Interviewer: The target is a DUF1737 domain-containing protein from Liquorilactobacillus: MENIIFTLEFDSDQSNETTNEYLAKGWQLLHVGQKSYIDSSGNLLCNTSYVIGATQQVYDAWKKEQLQLRQTALRVKDFVISNDNGNF

The starting nanobody, numbered sequentially along its chain, is: QVQLQESGGGLVQAGGSLRLSCTTSGFTDSIIILSWFRQAPGEEREFVGAIGKSGGRTDYADSVKGRFTISRDNAKNTFYLQMNSLKTEDTAVYYCAAIARLGSRLTLPNLVLYWGQGTQVTVSS

Computed backbone of the complex, before any changes:
């Protein structure tokens, strides 16, 4: 495996299409699987899960873009930015 | 995937008005913010303004406040940039952009930025 230093996981209804976009930018597909969860009504739901990885170079380019879009999102203030995985 | 197409660019005299349109297609339900940027020759791409998909809040760069207005028509999957009192320094390629949420969280890295191809606006004196 190449020098993967960062991973992302996509498990929503649009995960295949999103994964393809990242692959085109140099991310690598590491795993395809299934995730199950129970919604607030008690229903069992399943989604396909994609795990992709980035080398340092791919990650650095992506991180720069993500910081720019975070600044744009904060200016508008029309959505809540959760601090689940890091600081905002 | 989200796709964006700008239209409405052109040549306009200073003091005039122009309205740009951006049509969104593809997985538009994931979009949370719609935005306009511009790039003059030899300069970096500059934020112009944005509108939230929910709630309808807007924000604008100081250089365009009071002159530019963003609005949306969700039934047509289209949003607009109304540019009034145009100045020669407003000359640029204008890009629409969409910020989409991947999954259920609104934190990095769950946000993706999509770009249109751009439309030229030229303001002559």
């Amino acid at each position: 495996m190449e020098n993967i230093i960062f991973t992302l996981e996509f498990d929503s209804d649009q995960s295949n299409e999103t994964t393809n976009e990242y692959l085109a930018k140099g991310w690598q597909l590491l795993h395809v699987g299934q995730k199950s969860y129970i919604d607030s009504s008690g229903n069992l739901l399943c989604n396909t899960s994609y795990v992709i990885g980035a080398t340092q170079q791919v990650y650095d380019a992506w991180k720069k873009e993500q910081l720019q879009l975070r600044q744009t999102a904060l200016r508008v203030k029309d959505f809540v930015i959760s601090n689940d995985n890091g600081n905002f | 995937q989200v796709q964006l197409q700008e239209s409405g660019g052109g040549l306009v005299q200073a003091g005039g008005s122009l309205r740009l349109s951006c049509t969104t297609s593809g997985f538009t339900d994931s979009i949370i913010i719609l935005s306009w940027f511009r790039q003059a020759p030899g300069e970096e791409r500059e934020f112009v303004g944005a509108i939230g998909k929910s709630g309808g809040r807007t924000d604008y760069a100081d250089s365009v406040k009071g002159r530019f207005t963003i609005s949306r028509d969700n039934a047509k999957n289209t949003f607009y940039l109304q540019m009034n009192s145009l100045k020669t320094e407003d000359t640029a390629v204008y890009y629409c952009a969409a910020i989409a949420r991947l999954g259920s969280r609104l934190t990095l890295p769950n946000l993706v930025l999509y770009w249109g191809q751009g439309t030229q606006v030229t303001v002559s004196s």

Designer: Every structure and binding outcome here comes from prediction, not measurement.

Interviewer: Round one puts tyrosine in place of the binder's Phe27 in CDR1 and, in CDR3, serine in place of Gly103, lysine in place of Pro109 and asparagine in place of Leu113. What happens?

Designer: Phe27 starts against target Gln14 and Glu17, while the other three respectively graze target Ser12, meet Leu8 and meet Leu69. Predicted affinity falls, so the start remains the running best. No reliable pose emerges to explain why.

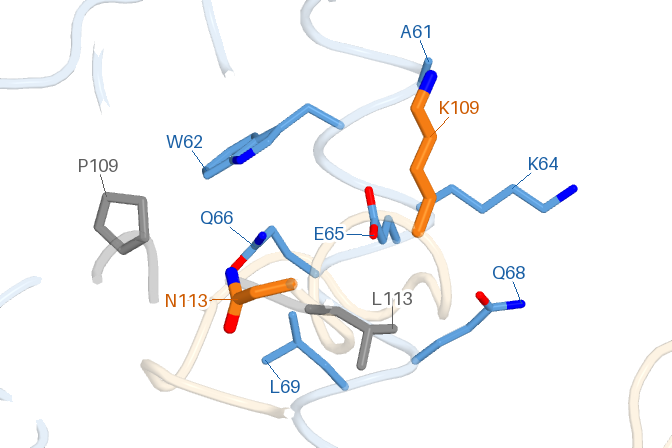
Lysine in place of Pro109 and asparagine in place of Leu113, overlaid on the earlier pose near target Gln66 and Leu69, with old side chains gray, new ones orange and target residues blue. Each close-up shows one of several predicted models, with close polar atoms joined by dashes; the description keeps to bonds found in a majority of the models.

Interviewer: What about tyrosine in place of Gly55, histidine in place of Gly56 and lysine in place of Arg57 in CDR2, plus serine in place of Thr107 in CDR3?

Designer: Both glycines brush target Asp78, Arg57 forms a salt bridge with it, and Thr107 grazes target Asn85. Predicted affinity is about level, and nothing is kept. Lys57 moves to target Val76 and Lys77, while the others contribute little contact. A new backbone hydrogen bond from binder Ser54 to Asp78 may offset the lost bridge.

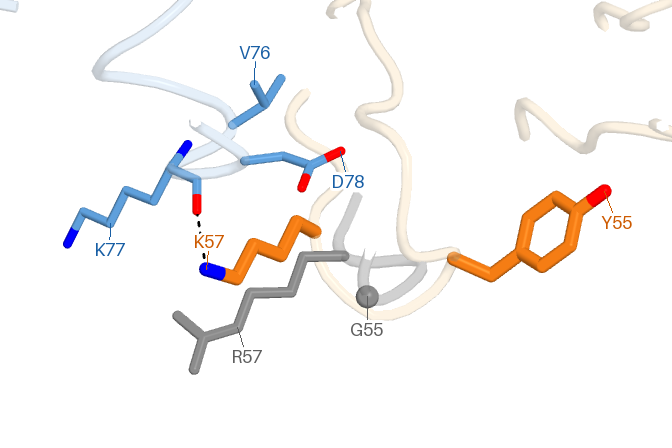
Lysine in place of Arg57 and tyrosine in place of Gly55, near target Val76, Lys77 and Asp78.

Interviewer: And leucine in place of Ile33 in CDR1, with alanine in place of Pro109?

Designer: Ile33 rests on target Ala73 and Phe79, and Pro109 on target Leu8. The pair is inferior by the score and is dropped. Its placement is too uncertain to suggest a cause.

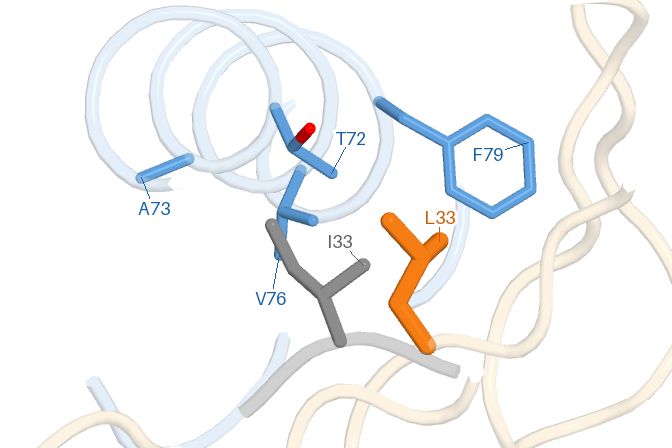
Leucine in place of Ile33, near target Ala73, Val76 and Phe79.

Interviewer: Round four has glutamate in place of Ser54 in CDR2 and tyrosine in place of Leu106 in CDR3.

Designer: Ser54 skims target Asp78, and Leu106 lies against target Phe79. Predicted affinity hardly moves, so the start stays. Glu54 finds no lasting partner, and Tyr106 meets target Lys35, perhaps trading one contact for a comparable one.

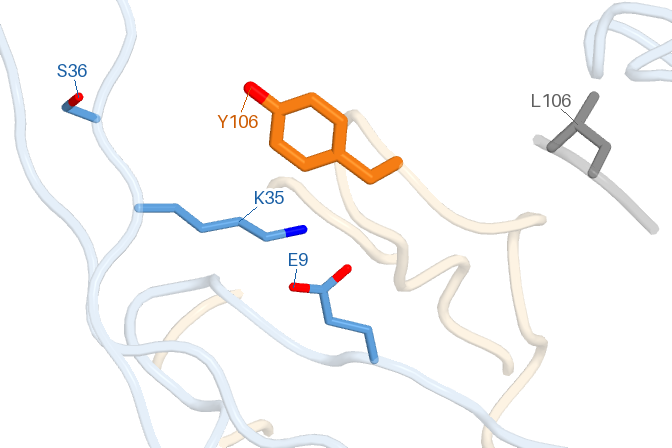
Tyrosine in place of Leu106, near target Glu9 and Lys35, with the old binder overlaid on the new pose.

Interviewer: How about asparagine in place of Gly55 and, in CDR3, lysine in place of Pro109, methionine in place of Leu111 and isoleucine in place of Val112?

Designer: Gly55 brushes target Asp78, Pro109 meets target Leu8, Leu111 engages target Gln66 and Leu69, and Val112 grazes target Glu21, Tyr22 and Leu69. Predicted affinity rises, and all four swaps enter the running best.

Asn55 hydrogen-bonds to Asp78. Lys109 bonds to the backbone of target Glu9, lies against target Phe10 and uses its own backbone to bond to Tyr22. Met111 reaches target Phe79 and Ile81, and Ile112 settles on Glu21 and Tyr22. Binder Gly103 and Ser104 also gain backbone bonds, suggesting a better-seated loop. No single swap earns the credit, and the same lysine does not rescue round one.

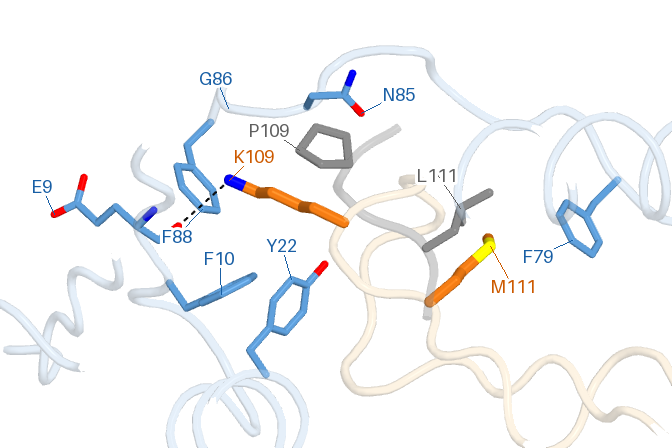
Lysine in place of Pro109 and methionine in place of Leu111, near target Glu9, Phe10, Tyr22 and Phe79.

Interviewer: Round six spans all three loops: tyrosine in place of Leu34, alanine in place of Thr58, leucine in place of Arg101 and proline in place of Lys109.

Designer: Leu34 and Arg101 have no stable partners, Thr58 skims target Val76, and Lys109 holds target Glu9, Phe10 and Tyr22. Predicted affinity falls, and the set is discarded. Leu101 gains target Val80, but Pro109 exchanges the lysine's partners for target Phe88, plausibly the costly part.

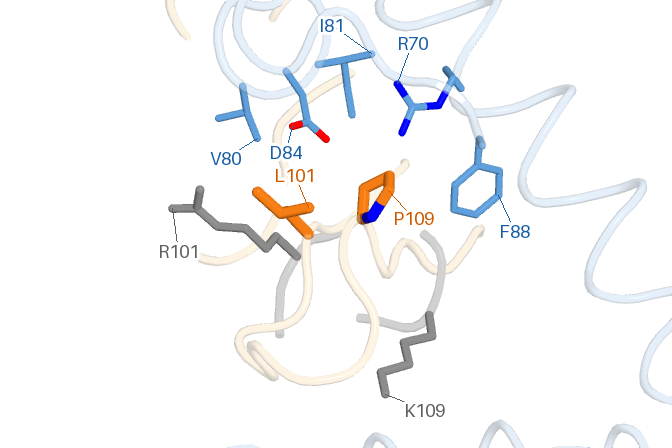
Proline in place of Lys109 and leucine in place of Arg101, near target Val80 and Phe88, with the old binder overlaid on the new pose.

Interviewer: And proline in place of Lys109 with leucine in place of Ile112?

Designer: Lys109 has those same partners, and Ile112 sits on target Glu21 and Tyr22. By the score, this is inferior to the running best. Leu112 keeps its contacts, whereas Pro109 only grazes the target, so the lysine's lost hydrogen bonds probably matter. Proline has no amine or backbone NH to donate them.

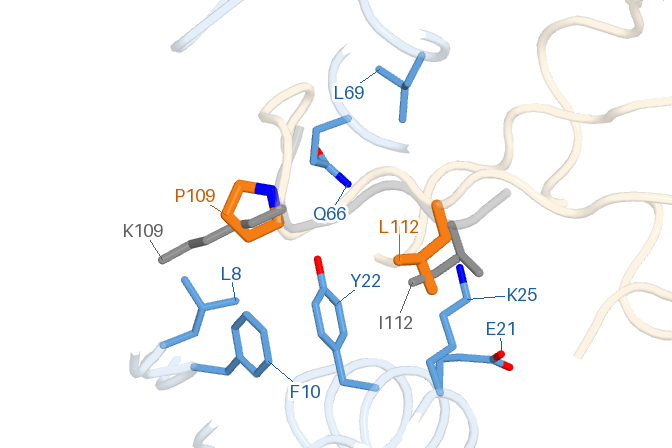
Proline in place of Lys109 and leucine in place of Ile112, near target Phe10, Glu21 and Tyr22.

Interviewer: What comes of glutamate in place of Gly103 and valine in place of Leu108, both in CDR3?

Designer: Their backbones bond to target Gln14 and Gln66 respectively, and Leu108 also touches target Ile81. Predicted affinity falls, so neither stays. Both bonds vanish, as do those from binder Ser104 to target Asp13. Valine may be too short, and glutamate may distort the loop or repel Asp13.

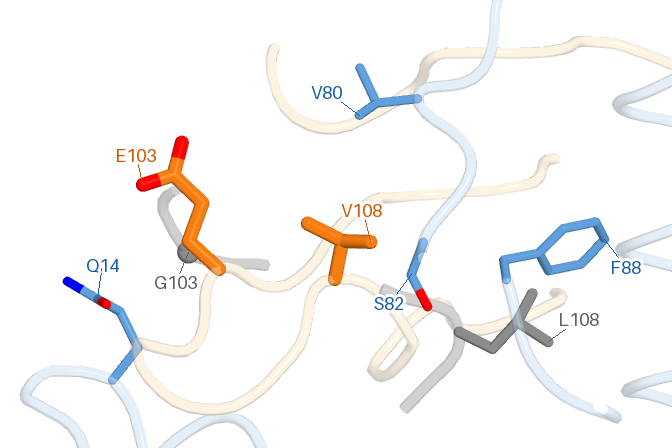
Valine in place of Leu108 and glutamate in place of Gly103, near target Gln14 and Ser82, with the old binder overlaid on the new pose.

Interviewer: Round nine combines alanine in place of Thr58, leucine in place of Arg101, proline in place of Lys109 and leucine in place of Met111.

Designer: The first two touch little, Lys109 holds target Glu9, Phe10 and Tyr22, and Met111 covers target Phe79 and Ile81. The combination is inferior by the score and is set aside. Leu111 returns to target Gln66 and Leu69, while Pro109 disengages, again suggesting that the lysine matters.

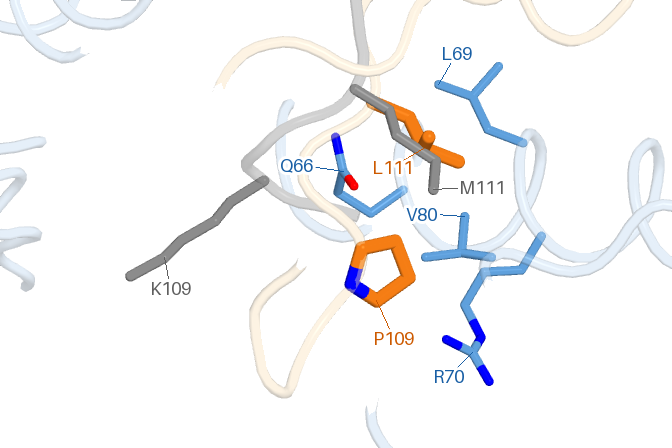
Proline in place of Lys109 and leucine in place of Met111, near target Gln66 and Leu69, with the old binder overlaid on the new pose.

Interviewer: What about valine in place of Leu106 and phenylalanine in place of Leu108?

Designer: Leu106 touches target Phe79 and pairs backbones with target Ser82, while Leu108 contacts target Gln66 and Ile81. Predicted affinity rises, making this the running best. Val106 keeps its partners and adds target Val80 and Ile81. Phe108 spreads across target Leu69, Arg70, Leu74 and Ile81. The ring probably fills a largely hydrophobic space between helix and loop, though the swaps are not separated.

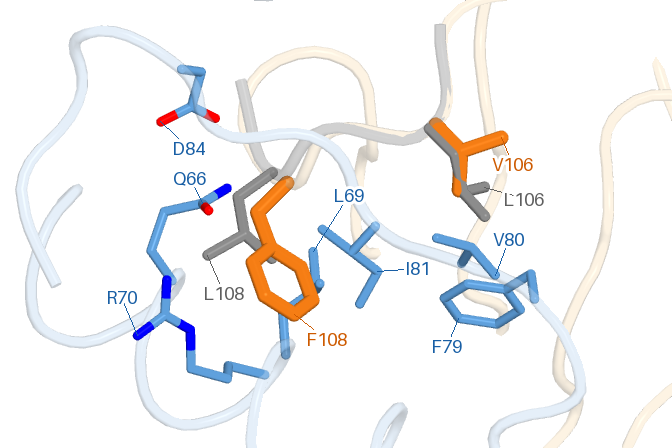
Phenylalanine in place of Leu108 and valine in place of Leu106, near target Leu69, Arg70, Phe79 and Ile81.

Interviewer: And tryptophan in place of Ile33, with phenylalanine in place of Leu102 in CDR3?

Designer: Ile33 lies on target Ala73, Val76 and Phe79, and Leu102 on target Thr18. This pair is superior by the score and is carried forward. Trp33 adds target Thr72, Lys77 and Ile81, and Phe102 adds target Glu21. Either or both may help by burying more surface under a broad ring.

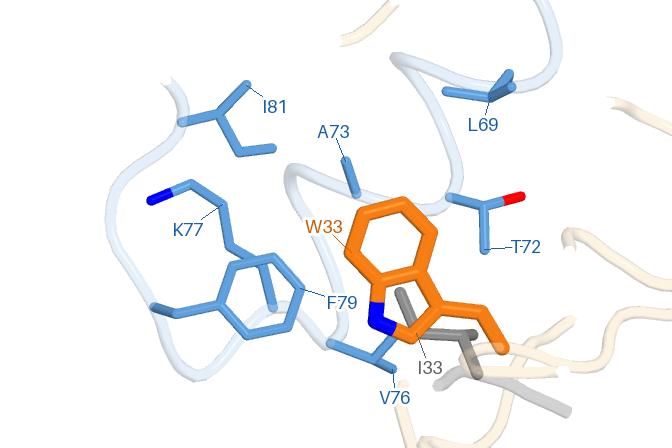
Tryptophan in place of Ile33, near target Thr72, Val76, Phe79 and Ile81.

Interviewer: Round twelve puts serine in place of Arg57 and tyrosine in place of each of Phe102, Thr107 and Phe108.

Designer: Arg57 holds target Arg75 and Val76, Phe102 meets target Thr18 and Glu21, and Thr107 bonds to target Asp84. Phe108's ring covers target Leu69, Arg70, Ala73 and Ile81. Predicted affinity falls, and none is kept. Ser57 and Tyr107 disengage, Tyr102 loses Thr18, and Tyr108 loses Ala73 and Ile81. A hydroxyl may suit that nonpolar patch poorly, but any of these losses could contribute.

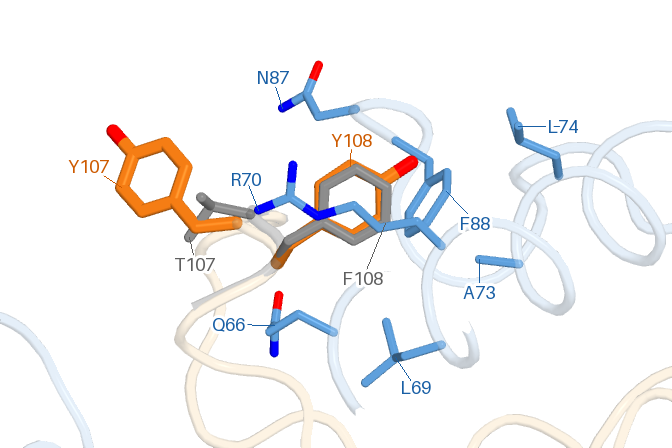
Tyrosine in place of both Phe108 and Thr107, near target Leu69, Arg70 and Ala73.

Interviewer: How do serine in place of Gly103 and alanine in place of Leu113 fare?

Designer: Their backbones bond to target Gln14 and Lys25 respectively, and Leu113 leans on target Glu65. Predicted affinity falls steeply, leaving the running best unchanged. Without a trustworthy pose, contacts cannot explain it.

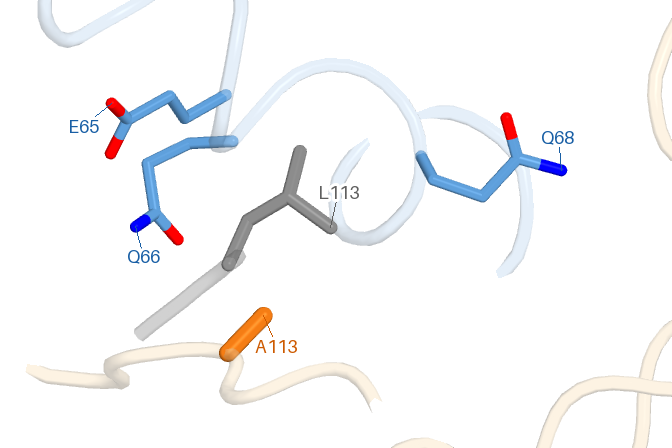
Alanine in place of Leu113, near target Glu65, Gln66 and Gln68.

Interviewer: What about leucine in place of each of Phe102, Val106, Phe108 and Met111?

Designer: Phe102 meets target Thr18 and Glu21, while the other three converge on target Ile81. The result is far inferior by the score and is dropped. Leu102 keeps its partners, but Leu106 and Leu111 lose Ile81, and Leu108 loses target Leu69 and Ala73. Since leucine is also hydrophobic, shape appears to matter.

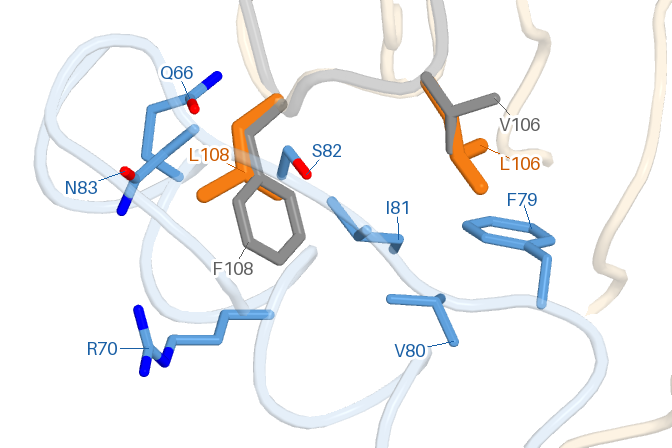
Leucine in place of both Phe108 and Val106, near target Arg70, Phe79 and Ile81.

Interviewer: Round fifteen has leucine in place of Gly52 in CDR2, serine in place of Arg101, leucine in place of Val106 and alanine in place of Lys109.

Designer: Gly52 skims target Val76, and Arg101 target Phe79. Val106 holds target Phe79, Ile81 and Ser82, and Lys109 by now adds a salt bridge with target Asp84 to its earlier contacts. Predicted affinity falls sharply, so nothing carries over. The binder repositions, with Leu52 on target Phe79 and Val80 and Leu106 on target Phe88. Ala109 retains only the backbone bond to target Tyr22. Both the move and the missing lysine may contribute.

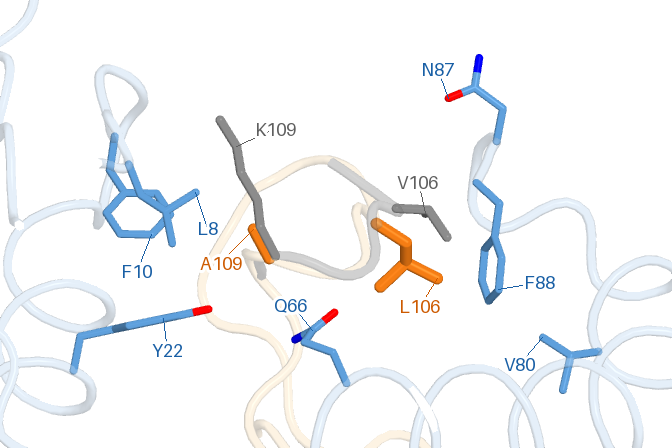
Alanine in place of Lys109 and leucine in place of Val106, near target Phe10, Tyr22 and Phe88.

Interviewer: And valine in place of Arg101, with arginine in place of Tyr114 in CDR3?

Designer: Arg101 grazes target Phe79, and Tyr114 hydrogen-bonds to target Glu21. By the score this is much inferior, and the running best stands. Val101 has no lasting contact, while Arg114 forms a salt bridge with Glu21. That looks favorable, and although binder Gln1 loses its bond to Glu21 and binder Phe27 its contact there, the contacts do not clearly explain so large a drop.

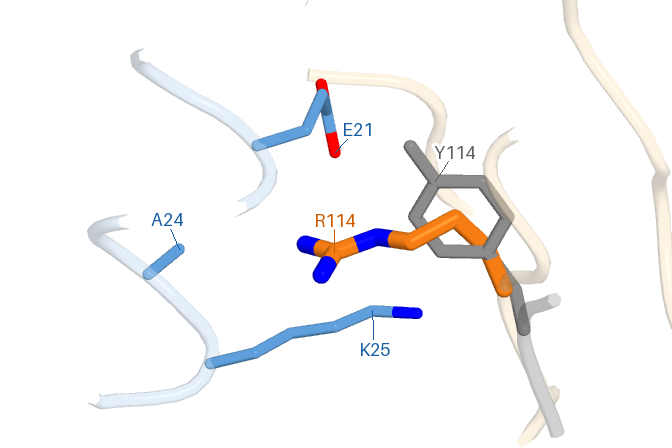
Arginine in place of Tyr114, near target Glu21, Ala24 and Lys25.

Interviewer: What does tyrosine in place of both Arg57 and Lys109 do?

Designer: Arg57 bonds to the backbone of target Arg75, and Lys109 to that of target Glu9 while bridging to target Asp84. Predicted affinity falls, so both swaps are discarded. Tyr57 rests on target Val76 and Lys77, and Tyr109 on target Leu8, Trp62, Asp84 and Asn85. Ring contacts apparently cannot replace the bonds those charged side chains make.

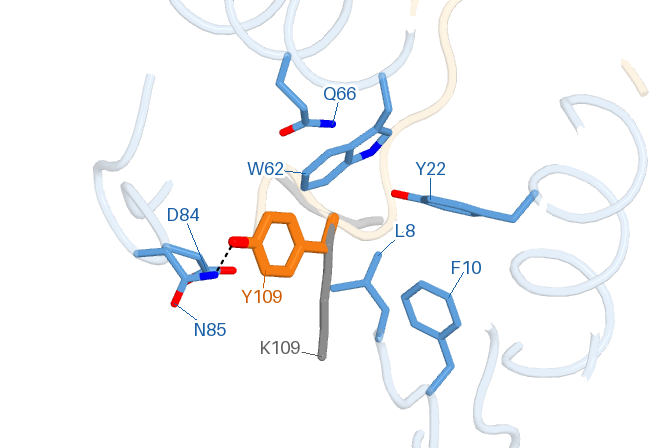
Tyrosine in place of Lys109, near target Leu8, Trp62 and Asp84.

Interviewer: And leucine in place of just Phe108 and Met111?

Designer: Both touch target Leu69 and Ile81 and bond through their backbones to target Gln66. Predicted affinity falls a long way, and neither is kept. Leu108 moves to target Gly86 and Phe88, while Leu111 retains only Leu69. As in round fourteen, the phenylalanine and methionine together seem better at spanning helix and loop.

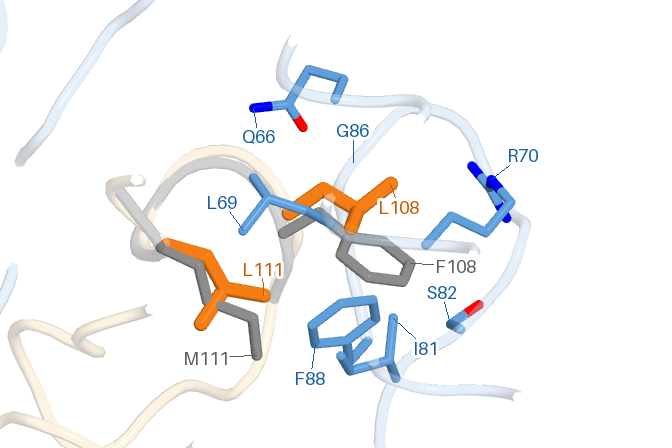
Leucine in place of both Phe108 and Met111, near target Leu69, Ile81 and Phe88.

Interviewer: How about tryptophan in place of Ile99 and lysine in place of Ser104, both in CDR3?

Designer: Ile99 sits on target Leu69 and Thr72, and Ser104 bonds to target Asp13 through backbone and side chain. The variant is far inferior by the score and is dropped. Trp99 trades Thr72 for target Glu65, and Lys104 touches Asp13 without those bonds. A small hydroxyl may fit there better than an opposite charge, or the tryptophan may crowd the helix.

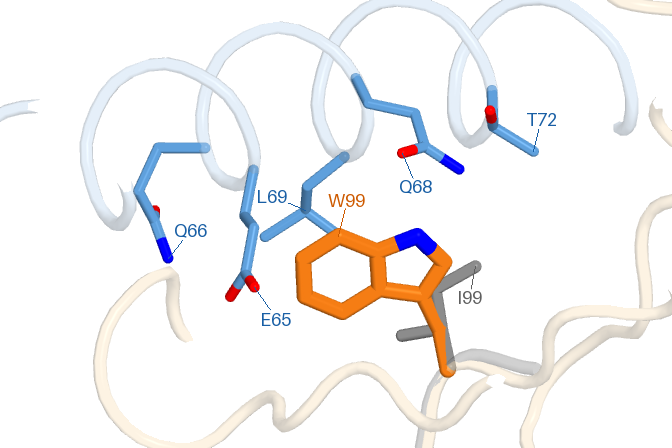
Tryptophan in place of Ile99, near target Glu65, Leu69 and Thr72.

Interviewer: Which design is best overall?

Designer: The one from round eleven. Its predicted affinity is far above the start's, with moderate confidence in the modelled interface. Its sequence is: QVQLQESGGGLVQAGGSLRLSCTTSGFTDSIIWLSWFRQAPGEEREFVGAIGKSNGRTDYADSVKGRFTISRDNAKNTFYLQMNSLKTEDTAVYYCAAIARFGSRVTFKNMILYWGQGTQVTVSS

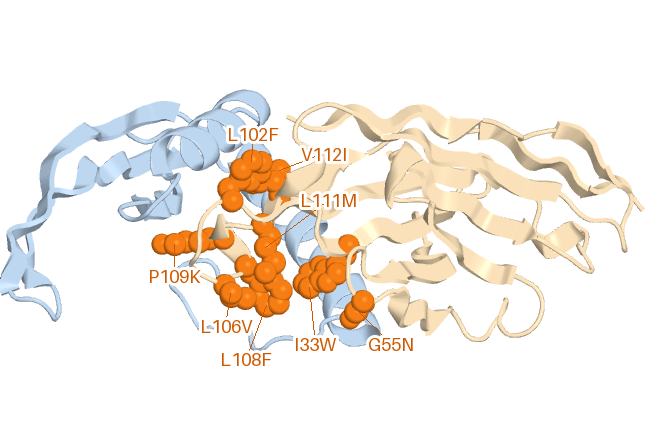
The whole final complex, with the target pale blue, the binder pale orange and side chains that differ from the start as orange spheres.

Interviewer: What does this target want from a binder?

Designer: The predictions favor well-shaped hydrophobic side chains against the target's helix and loop from Leu69 to Ile81: aromatic Trp33 and Phe108, compact Val106 and Ile99, and flexible Met111. Binder Phe102 and Ile112 cover the helix around target Glu21.

Around that core, they favor specific polar pairings: binder Lys109 with target Glu9 and Asp84, Ser104 with target Asp13, Asn55 with target Asp78, Arg57 and Asp59 with target Arg75, and Tyr114 with target Glu21.

They disfavor proline, alanine or tyrosine at binder position 109, leucines at 108 and 111 together, and replacing Gly103 or Leu113. Because the swaps always come in groups, each single-position preference remains an inference.